# Redesigning a minibinder against a winged helix-turn-helix domain

The binder covers a patch of strands and adjoining loops, with both nonpolar and charged side chains, on a winged helix-turn-helix DNA-binding domain protein from unclassified Caudoviricetes.

Target: MAKVNGDGGSCLTQRIRRYIIKVNRVVDIDELDAVFDDRRRAISVALGYVVTHRGVVRVGRGEYAPDGKYYSVESVSSKIRSALTIGKEVSSSELMSIAGIEKAALFFKITQLRKDGLKIFSMRDVESGETIYMRVKK

Starting binder, 83 residues: MRARRRAFLKRLRSVFFLILLALSDSGEDDRRMQTIARIFDRFQPINPSDVSKTDDQLLDQLRRDFARNGLPIDFDAFEDALQ

This is the structural model for those sequences.
Amino acid sequence: MAKVNGDGGSCLTQRIRRYIIKVNRVVDIDELDAVFDDRRRAISVALGYVVTHRGVVRVGRGEYAPDGKYYSVESVSSKIRSALTIGKEVSSSELMSIAGIEKAALFFKITQLRKDGLKIFSMRDVESGETIYMRVKK
Amino acid sequence: MRARRRAFLKRLRSVFFLILLALSDSGEDDRRMQTIARIFDRFQPINPSDVSKTDDQLLDQLRRDFARNGLPIDFDAFEDALQ
């Protein structure tokens, strides 16, 4: 079973692994899809084998990085949580920049953090029109 | 000129956040915190250019909302913080 499905990606698996190690940063599946001519599904299967064969770790949904590097296993949610210091006003633009995400994704991540129990209040900044967040203790 | 209104709304936001932070630090009930947050949402107009209400009219509305909800906030002290 593994030979039929997994062996088909041996060259692709090695190319993806070498690419991730060479760029030495977090990459997502959309970047890999743009870099490699292979079909997206084949890339996804190859990533499963790359993580299993060590040297690459999954650091978030669809995100991969070299194993044992300075990259913490810090997800987008962890970056946002770390930026939300209790009592500090933080703009939506600042959070988007820190986490490397777009506005719609930020809204989703804030909702997830609230469901996880974080008390995060939001208000509109009248000068910029963007959302200002503050985490409070509870 | 809208600079005065924008400065007022920015100060209002900061005071609202400070109130929420202080109540959270004192262990205030989640239900009361949500009530206060809901009141604050009523004073974040979609269009800050809309000056159909004066700053005093907005404060009067807020005072009525505090009183209607029985909030434990001294509104005179709140108004002083907005100076």

All structures and binding outcomes here come from computational prediction, not measurement. Every swap is in the binder, and its contact partners are target residues.

## p.Phe17Trp, p.Leu20Val and p.Leu21Ile

These swaps reshape nonpolar side chains in helix 1. The starting design has no reliable placement on the target, so their original contacts are unknown. With all three present, the binder's hold is predicted to loosen. This design cannot be placed either, leaving the drop unexplained.

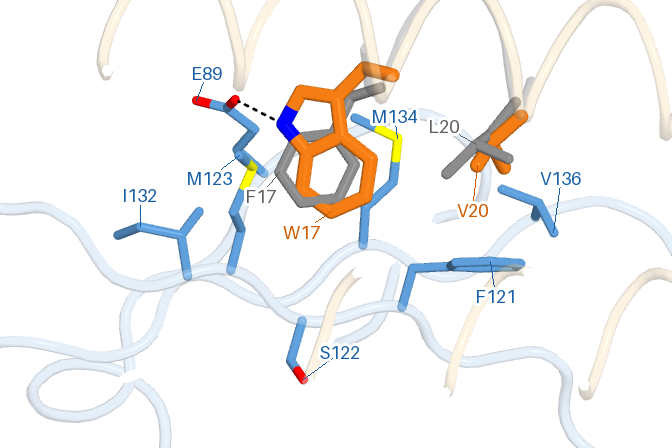
p.Phe17Trp and p.Leu20Val near target Phe121, Met123 and Met134, with old side chains gray, new ones orange and target residues blue. Throughout, dashed lines are the polar contacts of just the one model drawn; the text follows the consensus of the predictions, so the two can differ.

## p.Arg6Asp and p.Glu28Asp

One swap reverses a charge in helix 1, and the other shortens an acidic loop residue. Applied to the starting binder, the pair is predicted to harm binding. There is still no trustworthy pose to interpret.

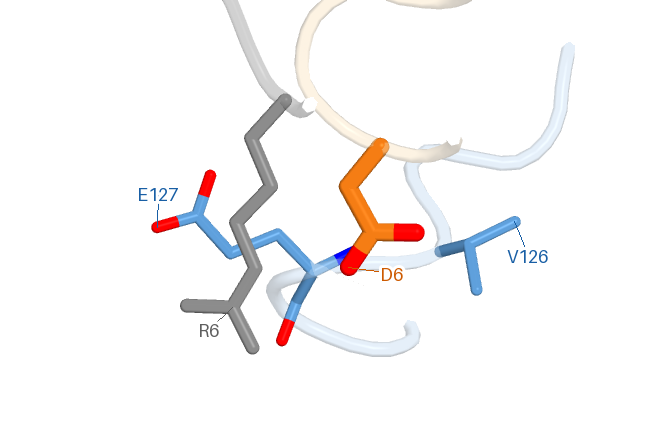
p.Arg6Asp near target Val126 and Glu127.

## p.Leu9Lys, p.Arg13Trp and p.Pro45Arg

Helix 1 gains a charge at position 9 and trades one for a ring at 13, while helix 2 loses a proline. Once these are in the sequence, predicted affinity is lower. Placement remains uncertain, and no single swap can be blamed.

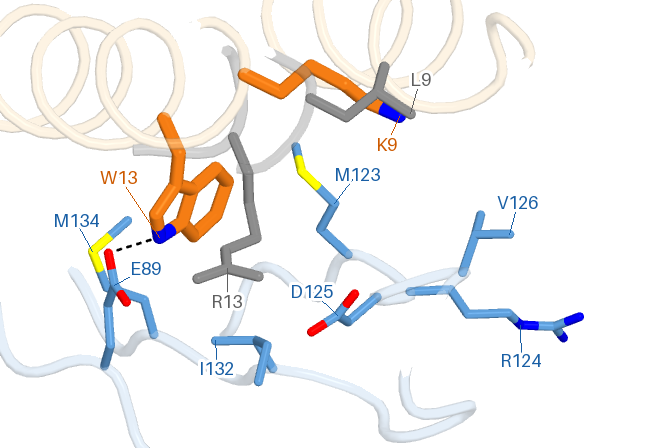
p.Arg13Trp and p.Leu9Lys near target Glu89, Asp125 and Val126.

## p.Phe16Pro

Proline replaces an aromatic residue within helix 1. Predicted binding suffers, and the starting design stays in place. No dependable contacts emerge, but proline lacks the backbone hydrogen that a helix needs, so it may disturb this one.

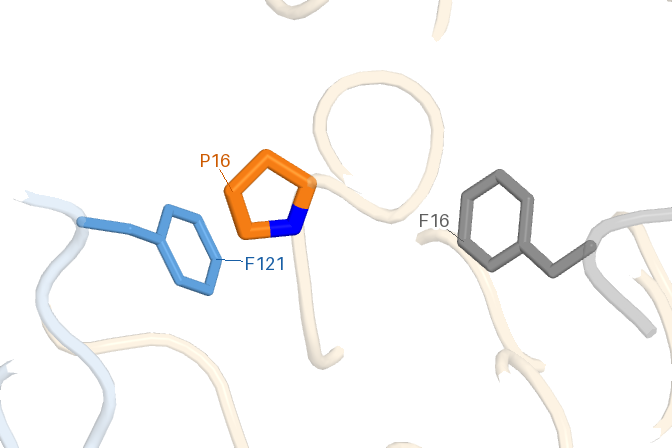
p.Phe16Pro near target Phe121, with the old binder laid onto the new pose.

## p.Pro45Gln

Binder Pro45, in helix 2, has no established contacts. Taken alone, this swap is predicted to give tighter binding, and it becomes the best design so far. The binder now has a credible pose, with Gln45 against target Arg124. Relieving the helix of proline may help, though that was not enough alongside the earlier changes at 9 and 13.

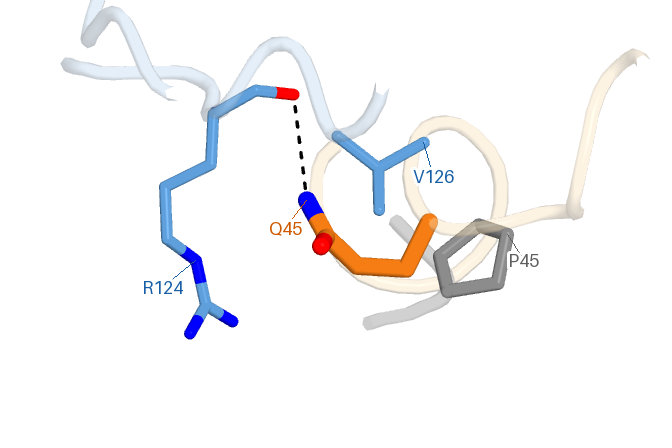
p.Pro45Gln beside target Arg124 and Val126.

## p.Arg6Val, p.Lys10Arg and p.Arg63Lys

Binder Arg6 rests against target Glu127 and forms a salt bridge with it. Lys10 and Arg63, the latter in helix 3, have no lasting contacts. With these swaps, the predicted hold tightens greatly, and all three carry forward.

Val6 lies against target Val126 and Glu127, while Arg10 bridges to Asp125 and Glu127. Binder Arg2 also pairs with Glu127, and Leu9 meets Val126. Lys63 makes no regular contact. Helix 1 seems better matched to this stretch, where acids flank a nonpolar residue, but the credit cannot be divided.

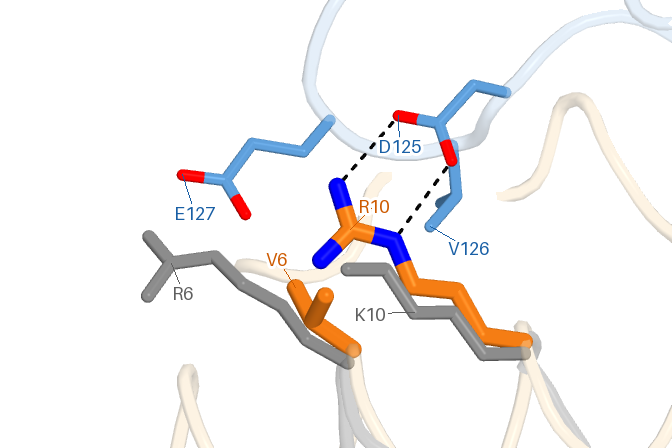
p.Arg6Val and p.Lys10Arg beside target Asp125, Val126 and Glu127.

## p.Phe16Ala and p.Asp25Glu

Binder Phe16 leans on target Met123, and Asp25 has no stable partner. The pair is predicted to benefit binding and is kept. Ala16 still touches Met123, Glu25 remains unengaged, and binder Gln44 shifts from Met123 to Arg124. Alanine and glutamate both favor helices, unlike the proline tried at 16, which may explain a gain that the contacts hardly do.

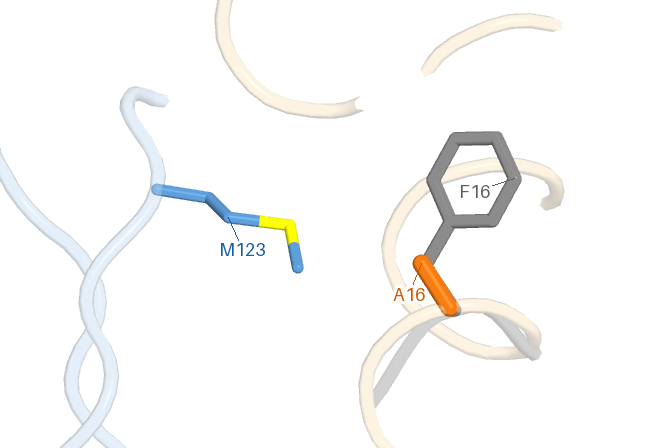
p.Phe16Ala beside target Met123.

## p.Leu20Phe and p.Leu21Ile

Binder Leu20 sits on target Phe121, and Leu21 on Gly87 and Val136. Once both are swapped, predicted affinity is much lower, so the leucines stay. Phe20 reaches Met123 as well as Phe121, Ile21 trades Gly87 for Met134, and binder Phe17 loses target Ser122. The added bulk or altered branching may unsettle the helix's fit, despite the new contacts.

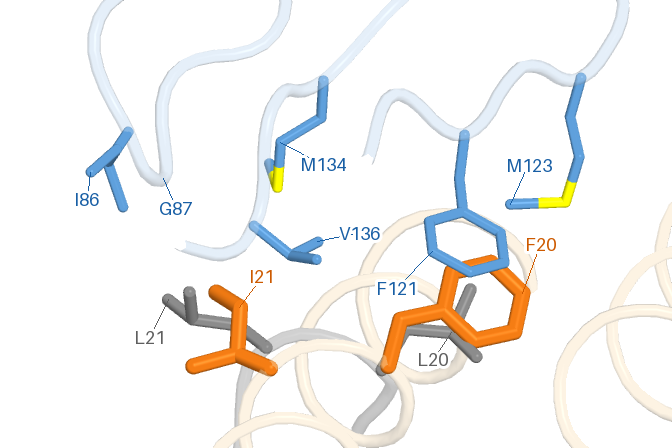
p.Leu21Ile and p.Leu20Phe near target Gly87, Phe121, Met123, Met134 and Val136.

## p.Gln44Asn and p.Ala67Glu

Binder Gln44 lies against target Arg124, while Ala67 in helix 3 has no persistent contact. Predicted binding suffers, and neither swap is kept. Asn44 only grazes Met123, Arg124 and Val126, and Glu67 finds no partner. The weakened contact could matter, as could asparagine's poor fit to helices or the added charge at 67.

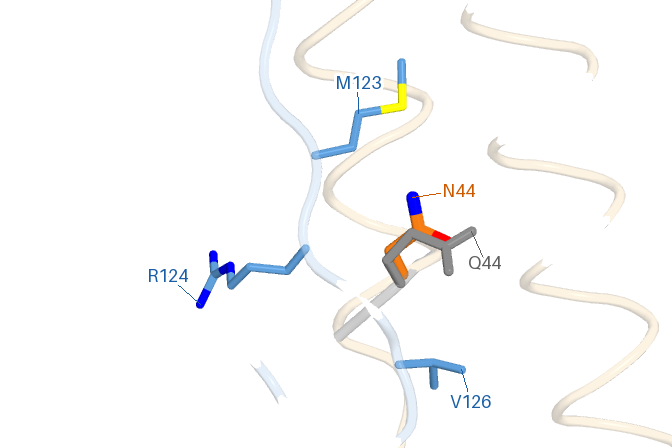
p.Gln44Asn near target Met123, Arg124 and Val126.

## p.Val6Lys and p.Phe17Leu

Binder Val6 touches target Val126 and Glu127. Phe17 nestles among Glu89, Phe121, Ser122, Met123, Ile132 and Met134. This design is expected to bind far less tightly than the best design so far and is dropped. Its pose is no longer reliable. Leucine may underfill the aromatic ring's site, although the lysine could also contribute.

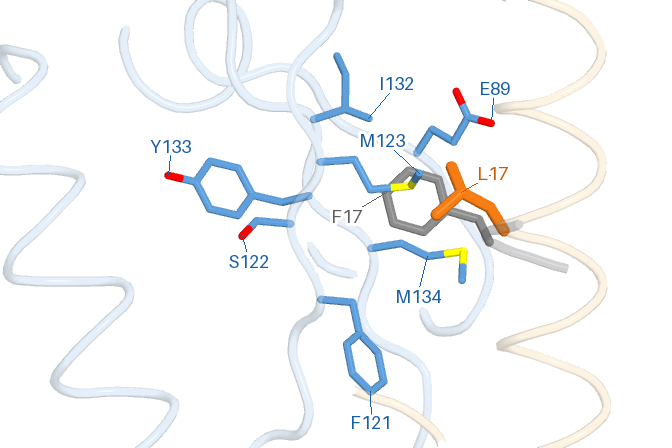
p.Phe17Leu near target Phe121, Met123, Ile132 and Met134.

## p.Val6Ala, p.Leu9Met and p.Arg13Ser

Binder Val6 and Leu9 share target Val126, with Val6 also touching Glu127. Arg13 forms salt bridges with Glu89 and Asp125 and lies along Met123 and Ile132. With these swaps, the predicted hold loosens sharply, and the design is set aside. It has no dependable placement. Serine can supply neither arginine's charge nor its reach, a plausible cause, though the other swaps confound it.

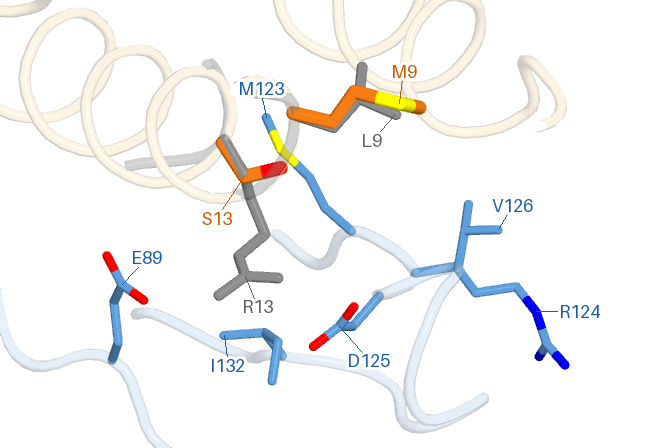
p.Arg13Ser and p.Leu9Met near target Glu89, Asp125 and Val126.

## p.Asp30Glu and p.Phe40Val

In helix 2, Asp30 pairs with target Lys119 and Phe40 rests on Met123. Applied together, the swaps are predicted to help binding, giving a new best design so far. Glu30 and Val40 keep those partners. Binder Glu25 now touches target Lys137, while Ala37 leaves Phe121. A longer acid and a smaller nonpolar residue may let the helices settle more comfortably.

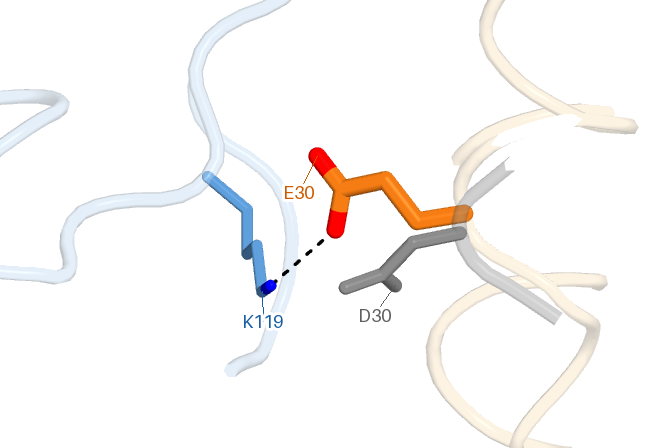
p.Asp30Glu beside target Lys119.

## p.Arg2Pro and p.Ser24Ala

Binder Arg2 bridges to target Glu127. Ser24 touches Val136 and hydrogen-bonds to the backbone of Lys137. With both swapped, predicted affinity is about unchanged, and the design is not adopted. Pro2 has no regular contact, Ala24 retains only Val136, and binder Glu25 loses Lys137. These polar contacts at the helix ends appear dispensable, perhaps because water competes for them.

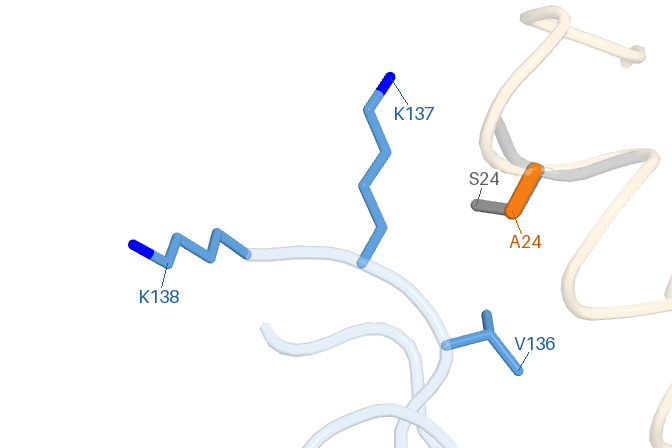
p.Ser24Ala near target Val136, Lys137 and Lys138.

## p.Ile19Val, p.Gln44Ser and p.Gln45Ala

Binder Ile19 has no steady partner. Both glutamines lie against target Arg124, and Gln45 hydrogen-bonds to it. Predicted binding is essentially unaffected, so the best design so far stands.

Ser44 now touches and hydrogen-bonds to Arg124, while Val19 and Ala45 have no lasting contacts. Binder Phe17 gains target Tyr133, and Pro48 loses Val126. Serine may compensate for the lost glutamine bond, so side-chain length alone cannot explain the Asn44 result.

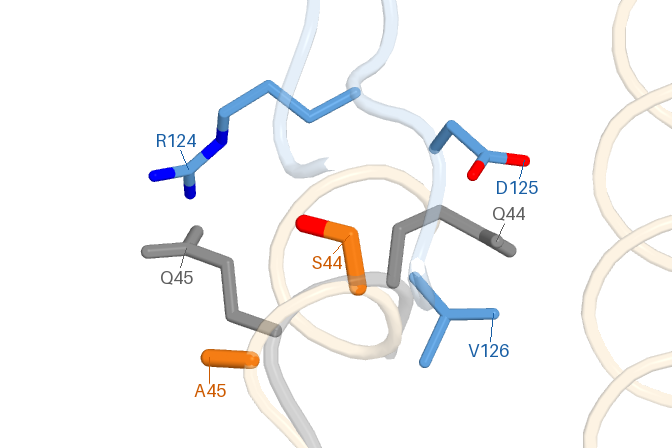
p.Gln44Ser and p.Gln45Ala near target Arg124, Asp125 and Val126.

## p.Arg10Lys and p.Gln34Arg

Binder Arg10 bridges to target Asp125 and Glu127, and Gln34 just brushes Phe121. This design is expected to bind about as tightly as the best design so far, which is retained. Lys10 keeps the salt bridges and lies against Glu127, Arg34 rests on Phe121, and binder Arg13 presses against Asp125. Binder Arg2 loses Glu127, and Val6 loses Val126. Either positive residue seems workable at 10 in this setting.

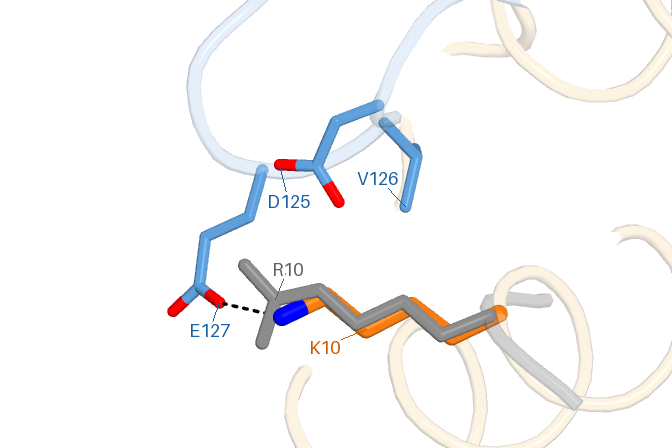
p.Arg10Lys beside target Asp125, Val126 and Glu127.

## p.Arg13Gln

Binder Arg13 links target Glu89 and Asp125 while lying on Met123 and Ile132. With glutamine there, the predicted hold weakens greatly, and the swap is rejected. The binder can no longer be placed with confidence. This single swap isolates position 13, suggesting that arginine's charge and reach anchor the interface, consistent with the serine and tryptophan designs.

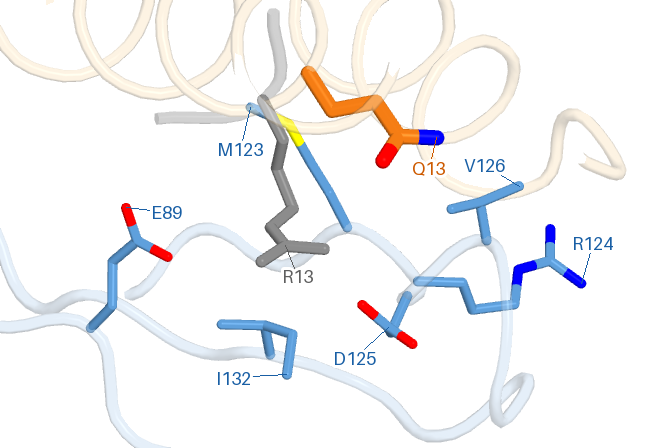
p.Arg13Gln near target Glu89, Met123, Asp125 and Ile132, with the variant laid onto the earlier design's pose.

## The resulting design

The best design overall carries p.Arg6Val, p.Lys10Arg, p.Phe16Ala, p.Asp25Glu, p.Asp30Glu, p.Phe40Val, p.Pro45Gln and p.Arg63Lys. It is predicted to bind far better than the start, with a confidently modelled interface.

Final binder: MRARRVAFLRRLRSVAFLILLALSESGEDERRMQTIARIVDRFQQINPSDVSKTDDQLLDQLKRDFARNGLPIDFDAFEDALQ

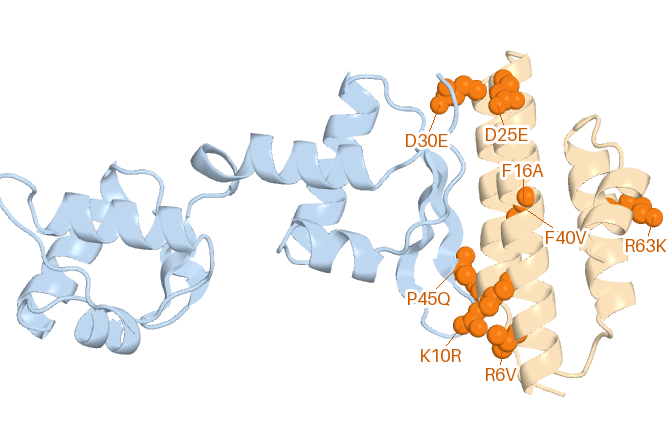
The whole final complex, with the target pale blue, the binder pale orange and side chains that differ from the start as orange spheres.

## What this target wants

The predictions favor a binder whose first helix combines positive charge with close nonpolar fit. The clearest requirement is binder Arg13, between target Glu89 and Asp125. Position 10 suits arginine or lysine, facing Asp125 and Glu127.

On evidence from combined swaps, the predictions also favor binder Phe17 among target Phe121, Met123, Ile132 and Met134, leucines at 20 and 21, and Val6 and Leu9 against target Val126. Small residues at binder positions 16 and 40 suffice beside target Met123.

Helix 2 supplies acids, with binder Glu30 facing target Lys119 and Asp41 facing Arg124, though neither charge was removed to test it. A hydrogen bond to Arg124 can apparently come from position 44 or 45.

The predictions argue against neutralizing binder Arg13, placing proline at 16 or 45 and, less conclusively, reshaping positions 17, 20 and 21.